# Designing a nanobody against a phage repressor

The target is a phage repressor from Gammaproteobacteria.

Target sequence: MYRVEVLDVSASAGTGHIQGSDVIDVIHAIEYNSDQALTLFGGRTSSGVKVINVRGDSMASTIEAGDLIFVDVNVNEFDGDGIYVFGFDGKVYVKRLQMIPDQLLVISDNPKYREWNITKENEHRFYVYGKVLISQSQSFKRHG

Starting nanobody: EVQLVESGGGLVQAGGSLRLSCVASGITISNNPLAWYRQPPGNERDWVATIRKTTVKYADSVKGRFTVSRDNAKNTLYLQMNSLEPEDTATYYCWDMKNIIWGQGTLVTVSS

The two are predicted to dock like this:
Amino acid sequence: MYRVEVLDVSASAGTGHIQGSDVIDVIHAIEYNSDQALTLFGGRTSSGVKVINVRGDSMASTIEAGDLIFVDVNVNEFDGDGIYVFGFDGKVYVKRLQMIPDQLLVISDNPKYREWNITKENEHRFYVYGKVLISQSQSFKRHG
Amino acid sequence: EVQLVESGGGLVQAGGSLRLSCVASGITISNNPLAWYRQPPGNERDWVATIRKTTVKYADSVKGRFTVSRDNAKNTLYLQMNSLEPEDTATYYCWDMKNIIWGQGTLVTVSS
């Protein structure tokens, strides 16, 4: 069995902690059989893959609110253009990162949201938590 | 289990000094990127300083007056605050950026 555990982003103690993040802790883990895990995660160890639900619509329609994202947490710095989970000023974001000369663009795939950037002036406020491998849409229908 | 605890806050007159401590338990913060933030009464949280390995970067408002250091043996981050001004009055928080964990804060009040 291959067990994917939730990405732990909720550790906080006391008054004045910062809220407002692109992720939400709804589930604890998902277990897969070995064949399915190989298909989805390409031989990565289970400890290197975490799962979490997306909150908000800033990555719509690429990733919708409530979708699951599977994150390679062994990636702790920019590792090519793609979608990342990262921290900035204590909040957790899910955004597309794109390297251009002298800056790292932070892109919301939903065009309602403005892009911004990581530069030498603000990089000390920035930390990469992992790179998104797969997203999984969530749609429920009641039968009864 | 896992927590950061700030201490060293208090009441001090303008021009004075304080040293804040942030002690980690349940995790090791050695070599992690760590930061100090502060929240003035009735205002939003402001970035103060970040330490990454051997590099420390400071907000312009505190540069030259505040110094960040860490003691890996004691699992502790420090903020030495000199030449304090009334505008430095705030609750000060430490943050472990890798583990996404905040301390509870310690109040610093600077009087005229």

Every structure and outcome here is a computed prediction, and none comes from an experiment.

## 1. S30E/N32D

Does S30E/N32D raise binding? It doesn't; predicted binding is about flat. Neither CDR1 position makes lasting contact with the target before or after, so the new negative charges probably have little to act on. The starting design remains the running best.

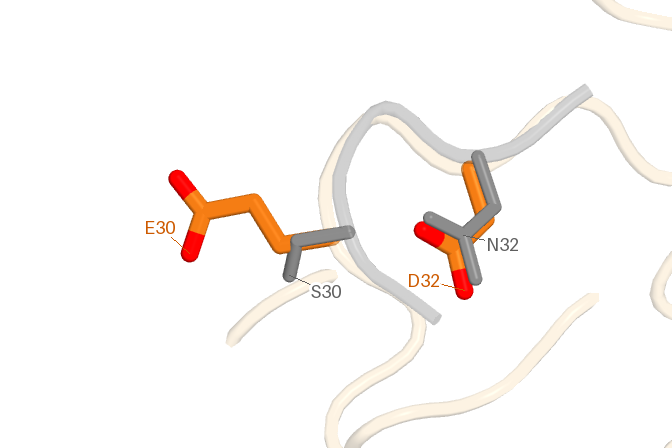
S30E/N32D, with old side chains gray and new ones orange; target residues, blue in other close-ups, are too distant to appear. The close-ups each come from a single predicted structure, whose polar contacts are dashed; the text follows the consensus of the predictions, so the two can differ.

## 2. I100D

If we introduce I100D, should we expect the binder to improve? No, expect a steep decline. In CDR3, Ile100 rests against the target's Val9, Val92 and Tyr129, whereas the aspartate candidate cannot be placed reliably on the target. A short, charged side chain is probably costly to bury in this hydrophobic patch.

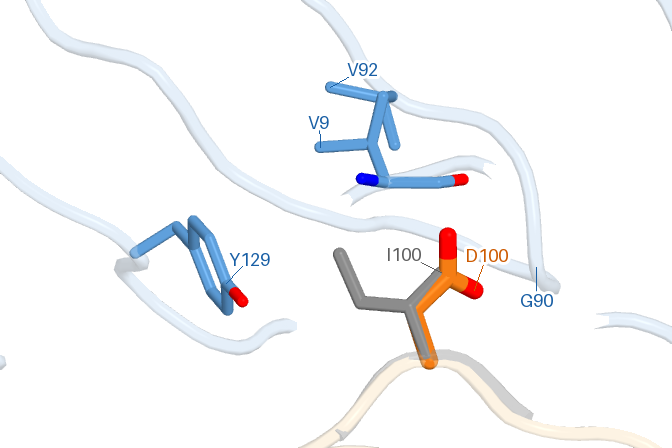
I100D laid onto the earlier pose, beside target Val9, Gly90, Val92 and Tyr129.

## 3. R52I/K98I/I100L/I101V

Would R52I/K98I/I100L/I101V strengthen the binder's grip? No, the predicted grip is far weaker. In the running best, Arg52 of CDR2 hydrogen-bonds to the backbone of target Glu123 and Phe126, which an isoleucine side chain cannot do. In CDR3, Lys98 lies against target Tyr127, Ile100 occupies the hydrophobic patch, and Ile101 has no regular partner. No dependable pose emerges, and we cannot single out one mutation.

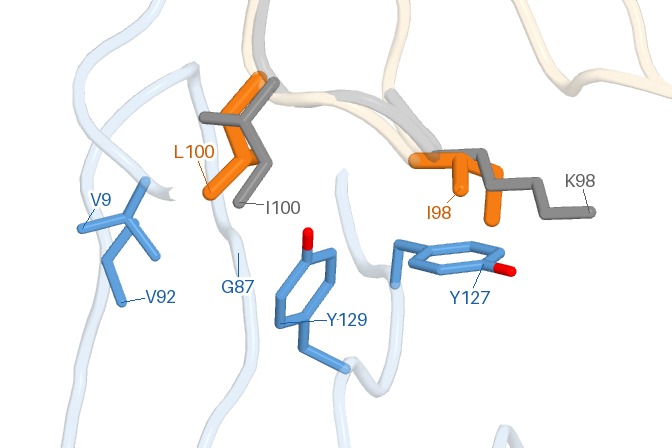
I100L and K98I laid onto the earlier pose, near target Val9, Val92, Tyr127 and Tyr129.

## 4. P33K/T50R

With P33K/T50R, is binding tightened or loosened? Greatly loosened, the prediction says. Pro33 in CDR1 sits against target Tyr127, while Thr50 in CDR2 touches target His124 and hydrogen-bonds to its backbone. The candidate finds no convincing arrangement on the target, perhaps because long, charged side chains crowd places that held compact ones.

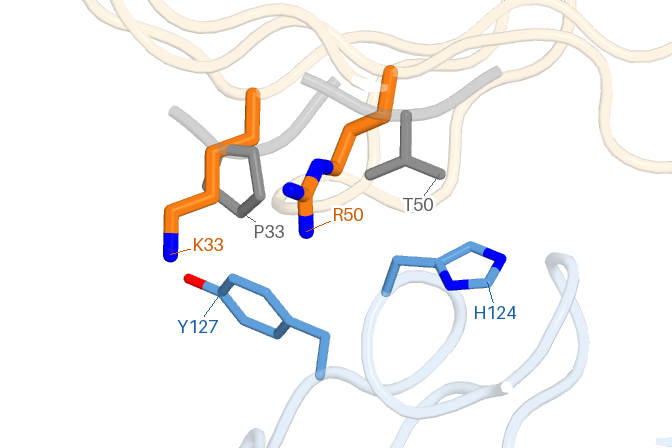
T50R and P33K with target His124 and Tyr127.

## 5. P33I

Does the P33I candidate gain or lose affinity? It loses predicted affinity. Isoleucine meets target Tyr127 as proline does, so the contacts don't explain the loss. The larger, branched side chain may fit less comfortably.

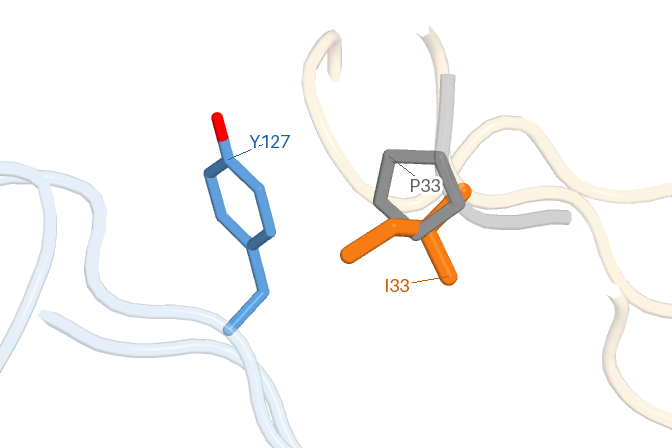
P33I beside target Tyr127.

## 6. K98P

Any binding benefit from K98P? Yes, a predicted benefit. Proline keeps lysine's contact with target Tyr127. Nearby, binder Trp95 gains contact with target Gly87, while binder Met97 loses target Arg125. Proline restricts the backbone, so it may hold CDR3 in a shape that suits this surface. K98P is carried forward in the new running best.

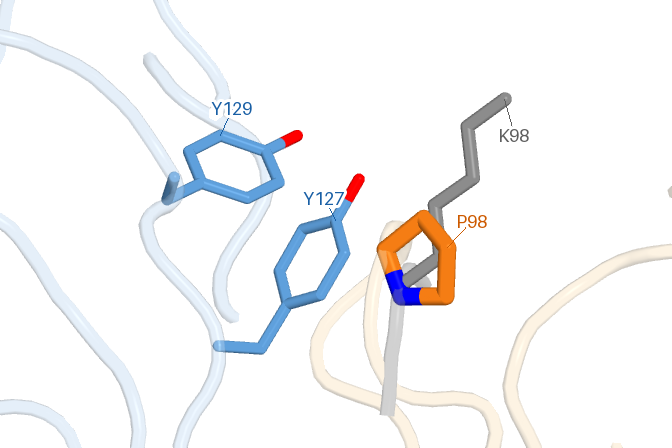
K98P with target Tyr127 and Tyr129.

## 7. P33I/R52G

Does P33I/R52G raise binding? It doesn't; it lowers predicted binding sharply. Glycine gives up Arg52's hydrogen bonds to the target backbone and only grazes target Tyr127. The binder adopts a different pose, with its Ile33 meeting target Asn76 and Tyr129 as well as Tyr127. P33I is unfavorable alone, so glycine need not account for the whole loss.

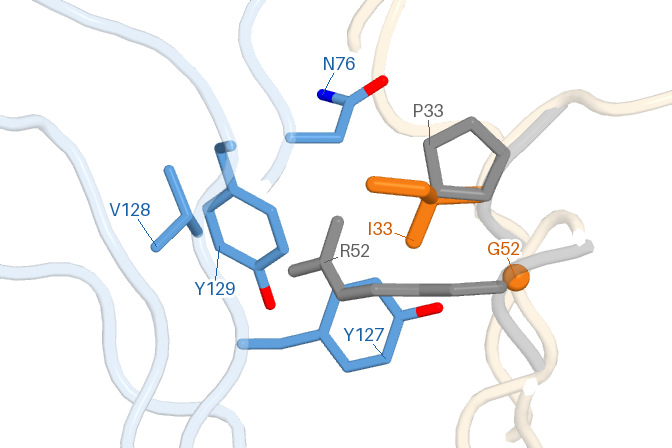
P33I/R52G, with the old binder laid onto the new pose, near target Asn76, Tyr127, Val128 and Tyr129.

## 8. P33A/R52N

If we introduce P33A/R52N, should we expect improvement? No, expect no meaningful change. Binder Ala33 still meets target Tyr127. Binder Asn52 loses arginine's hydrogen bonds, while the binder's Ile101 picks up target Ala11. A small residue seems acceptable at 33, and the arginine's bonds appear dispensable here, though the changes could offset each other. Neither mutation is kept.

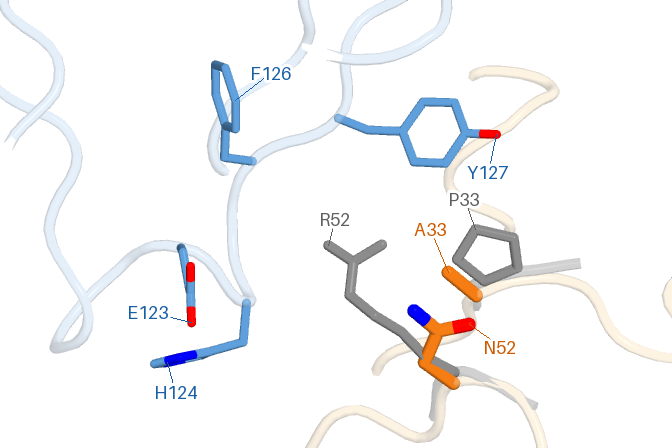
R52N and P33A with target Glu123, His124, Phe126 and Tyr127.

## 9. M97F/I101L

Would M97F/I101L strengthen the grip? Yes, it strengthens predicted binding. Where Met97 touches only target Tyr127, Phe97 also reaches Arg125, and its backbone hydrogen-bonds to target Tyr129. Binder position 101 stays peripheral, brushing target Ala11 instead of Ser10 and Ser12, and binder Trp95 loses target Gly87 and Asp89.

An aromatic ring offers a broad face to arginine and tyrosine, a plausible source of the gain, although neither mutation is tested alone. Both join the running best.

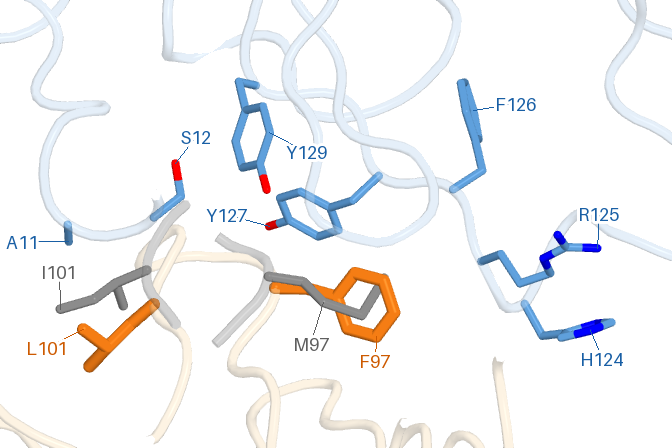
M97F/I101L with target residues including Ala11, Ser12, Arg125, Tyr127 and Tyr129.

## 10. T50N

With T50N, is binding tightened or loosened? Loosened, by the look of the prediction. Asparagine preserves the hydrogen bond to the backbone of target His124 but loses threonine's packing there. Binder Arg52 shifts from target Glu123 to His124, and binder Phe97 loses target Arg125. The hydrogen bond alone seems insufficient without threonine's close fit.

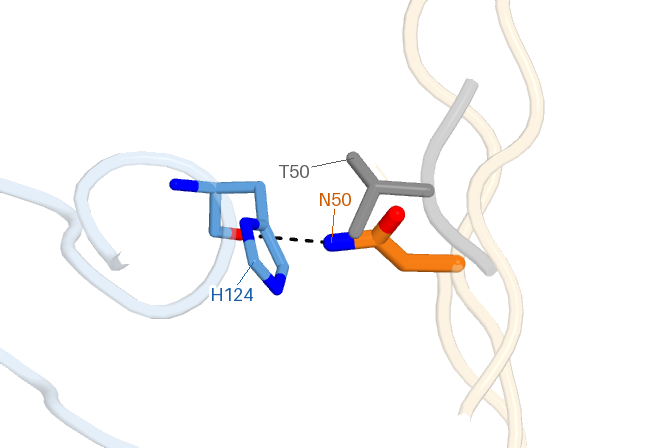
T50N beside target His124.

## 11. F97P/P98I

Does F97P/P98I gain or lose affinity? It loses a great deal of predicted affinity. Binder Pro97 retains target Tyr127 and the backbone hydrogen bond to Tyr129 but no longer reaches Arg125. Binder Ile98 loses proline's contact with Tyr127, and the bond from binder Thr50 to target His124 disappears. Moving the proline may reshape CDR3 enough to disturb its neighbors.

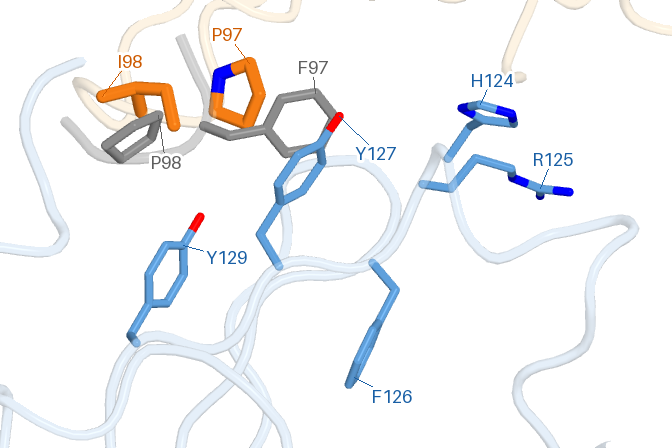
F97P/P98I with target His124, Arg125, Phe126, Tyr127 and Tyr129.

## 12. R52S/P98W

Any binding benefit from R52S/P98W? None; it's a predicted liability. The binder sits differently, with its Ser52 against target Tyr127 and arginine's hydrogen bonds gone. Its Trp98 leaves Tyr127 for target Leu7, Lys50, Ile52, Val71, Val73 and Tyr129, bonding to the backbone of the last. This broad new contact apparently fails to repay the loss of the old arrangement.

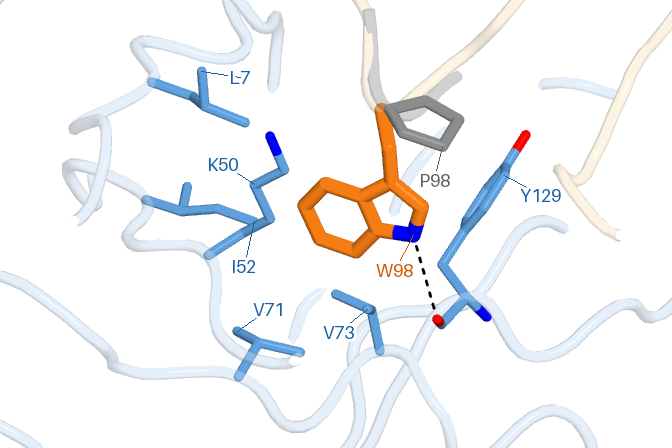
P98W, with the old binder laid onto the new pose, among target Leu7, Lys50, Ile52, Val71, Val73 and Tyr129.

## 13. N32D/T55D/K57A/I100R

Does N32D/T55D/K57A/I100R raise binding? It does, in the prediction. Going in, binder Ile100 touches target Val92 and Tyr129. Arg100 lies against Val9 and Tyr129 and hydrogen-bonds to the backbone of target Asp8. Unlike aspartate, arginine can plausibly cover the hydrophobic patch with its long stem while its charged tip reaches beyond.

Elsewhere in the binder, Asp32 stays clear of the target, Asp55 skims target His124, and Ala57 keeps lysine's contact with that histidine. Credit belongs to the set, and all four mutations enter the running best.

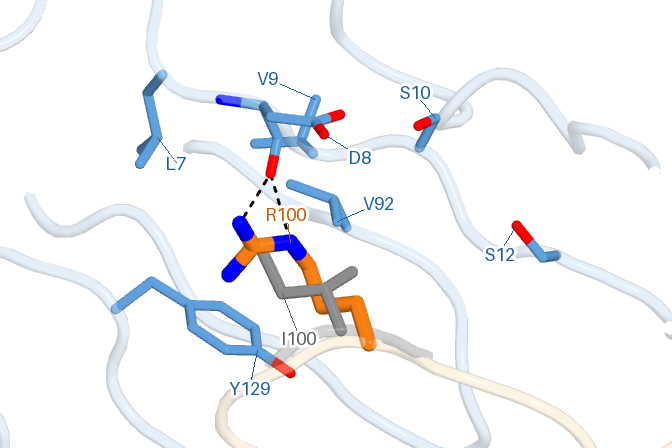
I100R with target residues including Asp8, Val9, Val92 and Tyr129.

## 14. T50F

If we introduce T50F, should we expect the binder to improve? No, expect a decline. Phenylalanine still touches target His124 but has no hydroxyl to bond with its backbone, and binder Arg52 loses its bond to target Glu123. Together with T50N, this suggests that position 50 needs both packing and hydrogen bonding.

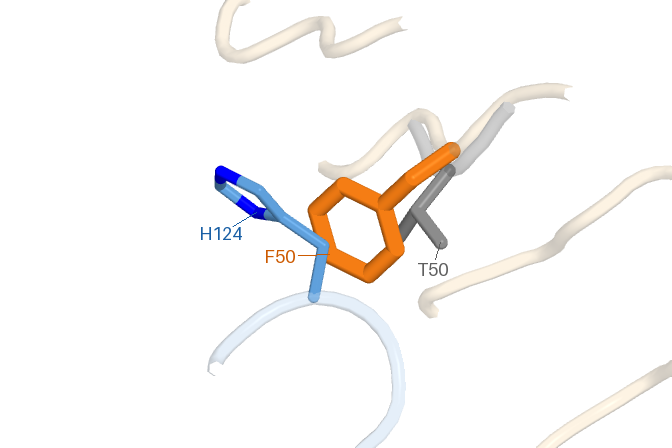
T50F beside target His124.

## 15. N31D/D55N/F97Q/P98K

Would N31D/D55N/F97Q/P98K strengthen the grip? No, it weakens the modelled grip. Binder Gln97 keeps its links to target Tyr127 and Tyr129 but trades packing against Arg125 for a hydrogen bond to the His124 backbone. Binder Lys98 still meets Tyr127, while the binder's Asp31 and Asn55 have no lasting partners. Losing the aromatic ring and undoing the favorable K98P could both contribute.

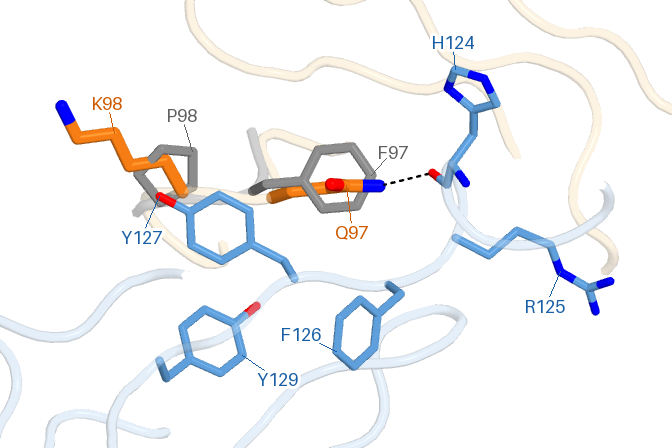
F97Q and P98K with target His124, Arg125, Phe126, Tyr127 and Tyr129.

## 16. W95L/P98Y

With W95L/P98Y, is binding tightened or loosened? Loosened, as computed. In CDR3, Trp95 covers target Ala11 and Gly90, whereas the smaller leucine scarcely reaches Gly90. Binder Tyr98, despite its size, makes only glancing contact with target Tyr127, where proline sits closely. Either loss of packing could matter.

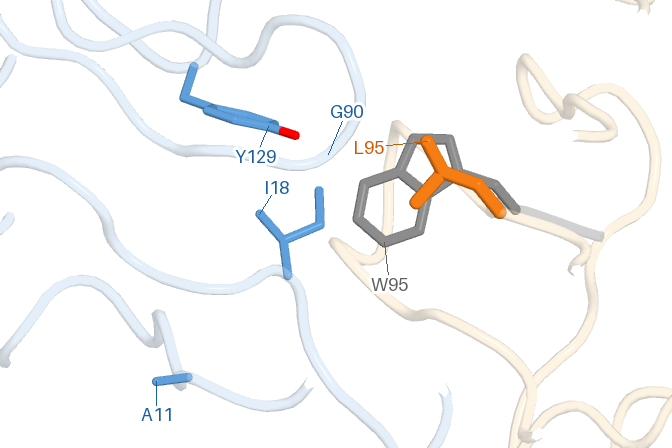
W95L with target Ala11, Ile18, Gly90 and Tyr129.

## 17. P33L/R52P/A57I/R100Q

Does P33L/R52P/A57I/R100Q gain or lose affinity? Predicted affinity falls heavily. The mutations remove the arginines that bond to the backbone of target Glu123 and Asp8, and enlarge the small residues facing target Tyr127 and His124. With no trustworthy pose for this candidate, we cannot separate those effects.

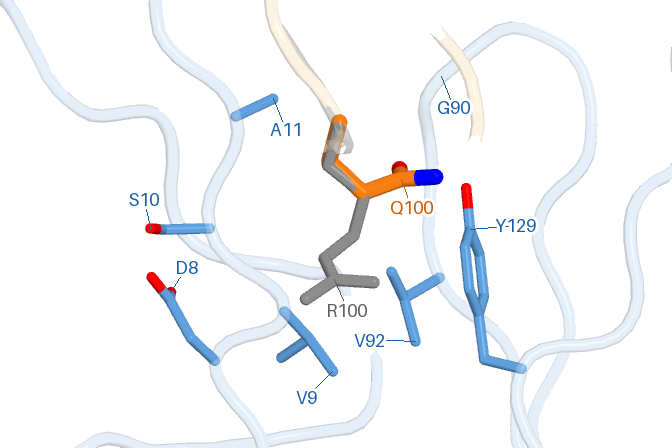
R100Q laid onto the earlier pose, near target residues including Asp8, Val9, Val92 and Tyr129.

## 18. T50D/D55N

Any binding benefit from T50D/D55N? None; it's a severe predicted liability, leaving no well-defined pose. Binder Asp55 only skims target His124, whereas binder Thr50 both packs and bonds there. A charged aspartate cannot donate a hydrogen bond as threonine can, so T50D is the likelier cause, though it is not isolated.

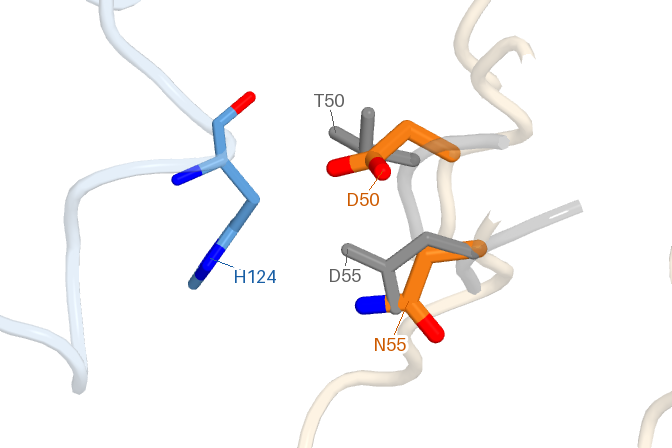
T50D/D55N beside target His124.

## What does this target want from a binder?

The overall best is candidate 13, which carries N32D/T55D/K57A/M97F/K98P/I100R/I101L. It is predicted to bind far better than the start, with a confidently modelled interface.

Final sequence: EVQLVESGGGLVQAGGSLRLSCVASGITISNDPLAWYRQPPGNERDWVATIRKTDVAYADSVKGRFTVSRDNAKNTLYLQMNSLEPEDTATYYCWDFPNRLWGQGTLVTVSS

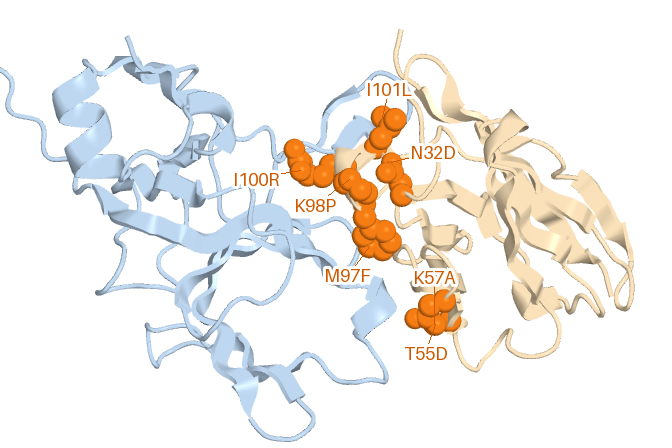
The whole final complex, with the target pale blue, the binder pale orange and side chains that differ from the start as orange spheres.

The predictions favor a CDR3 that spans the target's Arg125 to Tyr129 stretch and its Asp8 to Ser12 segment. That means an aromatic Phe97 against target Arg125 and Tyr127, a rigid Pro98 on Tyr127, and a broad Trp95 over target Ala11 and Gly90. At binder position 100, they favor a side chain that can cover target Val9 and Tyr129, with arginine also reaching the Asp8 backbone. Only the gain from Pro98 is isolated by a single mutation.

Outside CDR3, they favor Thr50, which both packs and hydrogen-bonds at target His124, and a compact residue at binder position 33. Binder Arg52 bonds to the target backbone, though asparagine is tolerated alongside Ala33. The framework, never varied here, adds Tyr37 at target Asp89, Trp47 at target His124 and Arg125, and a backbone bond from Trp102 to target Ser12.

The predictions argue against aspartate at binder position 100 and against replacing Thr50. Less directly, because most such mutations come in groups, they discourage extra bulk at 33, a smaller residue at 95, and giving up Phe97 or Pro98.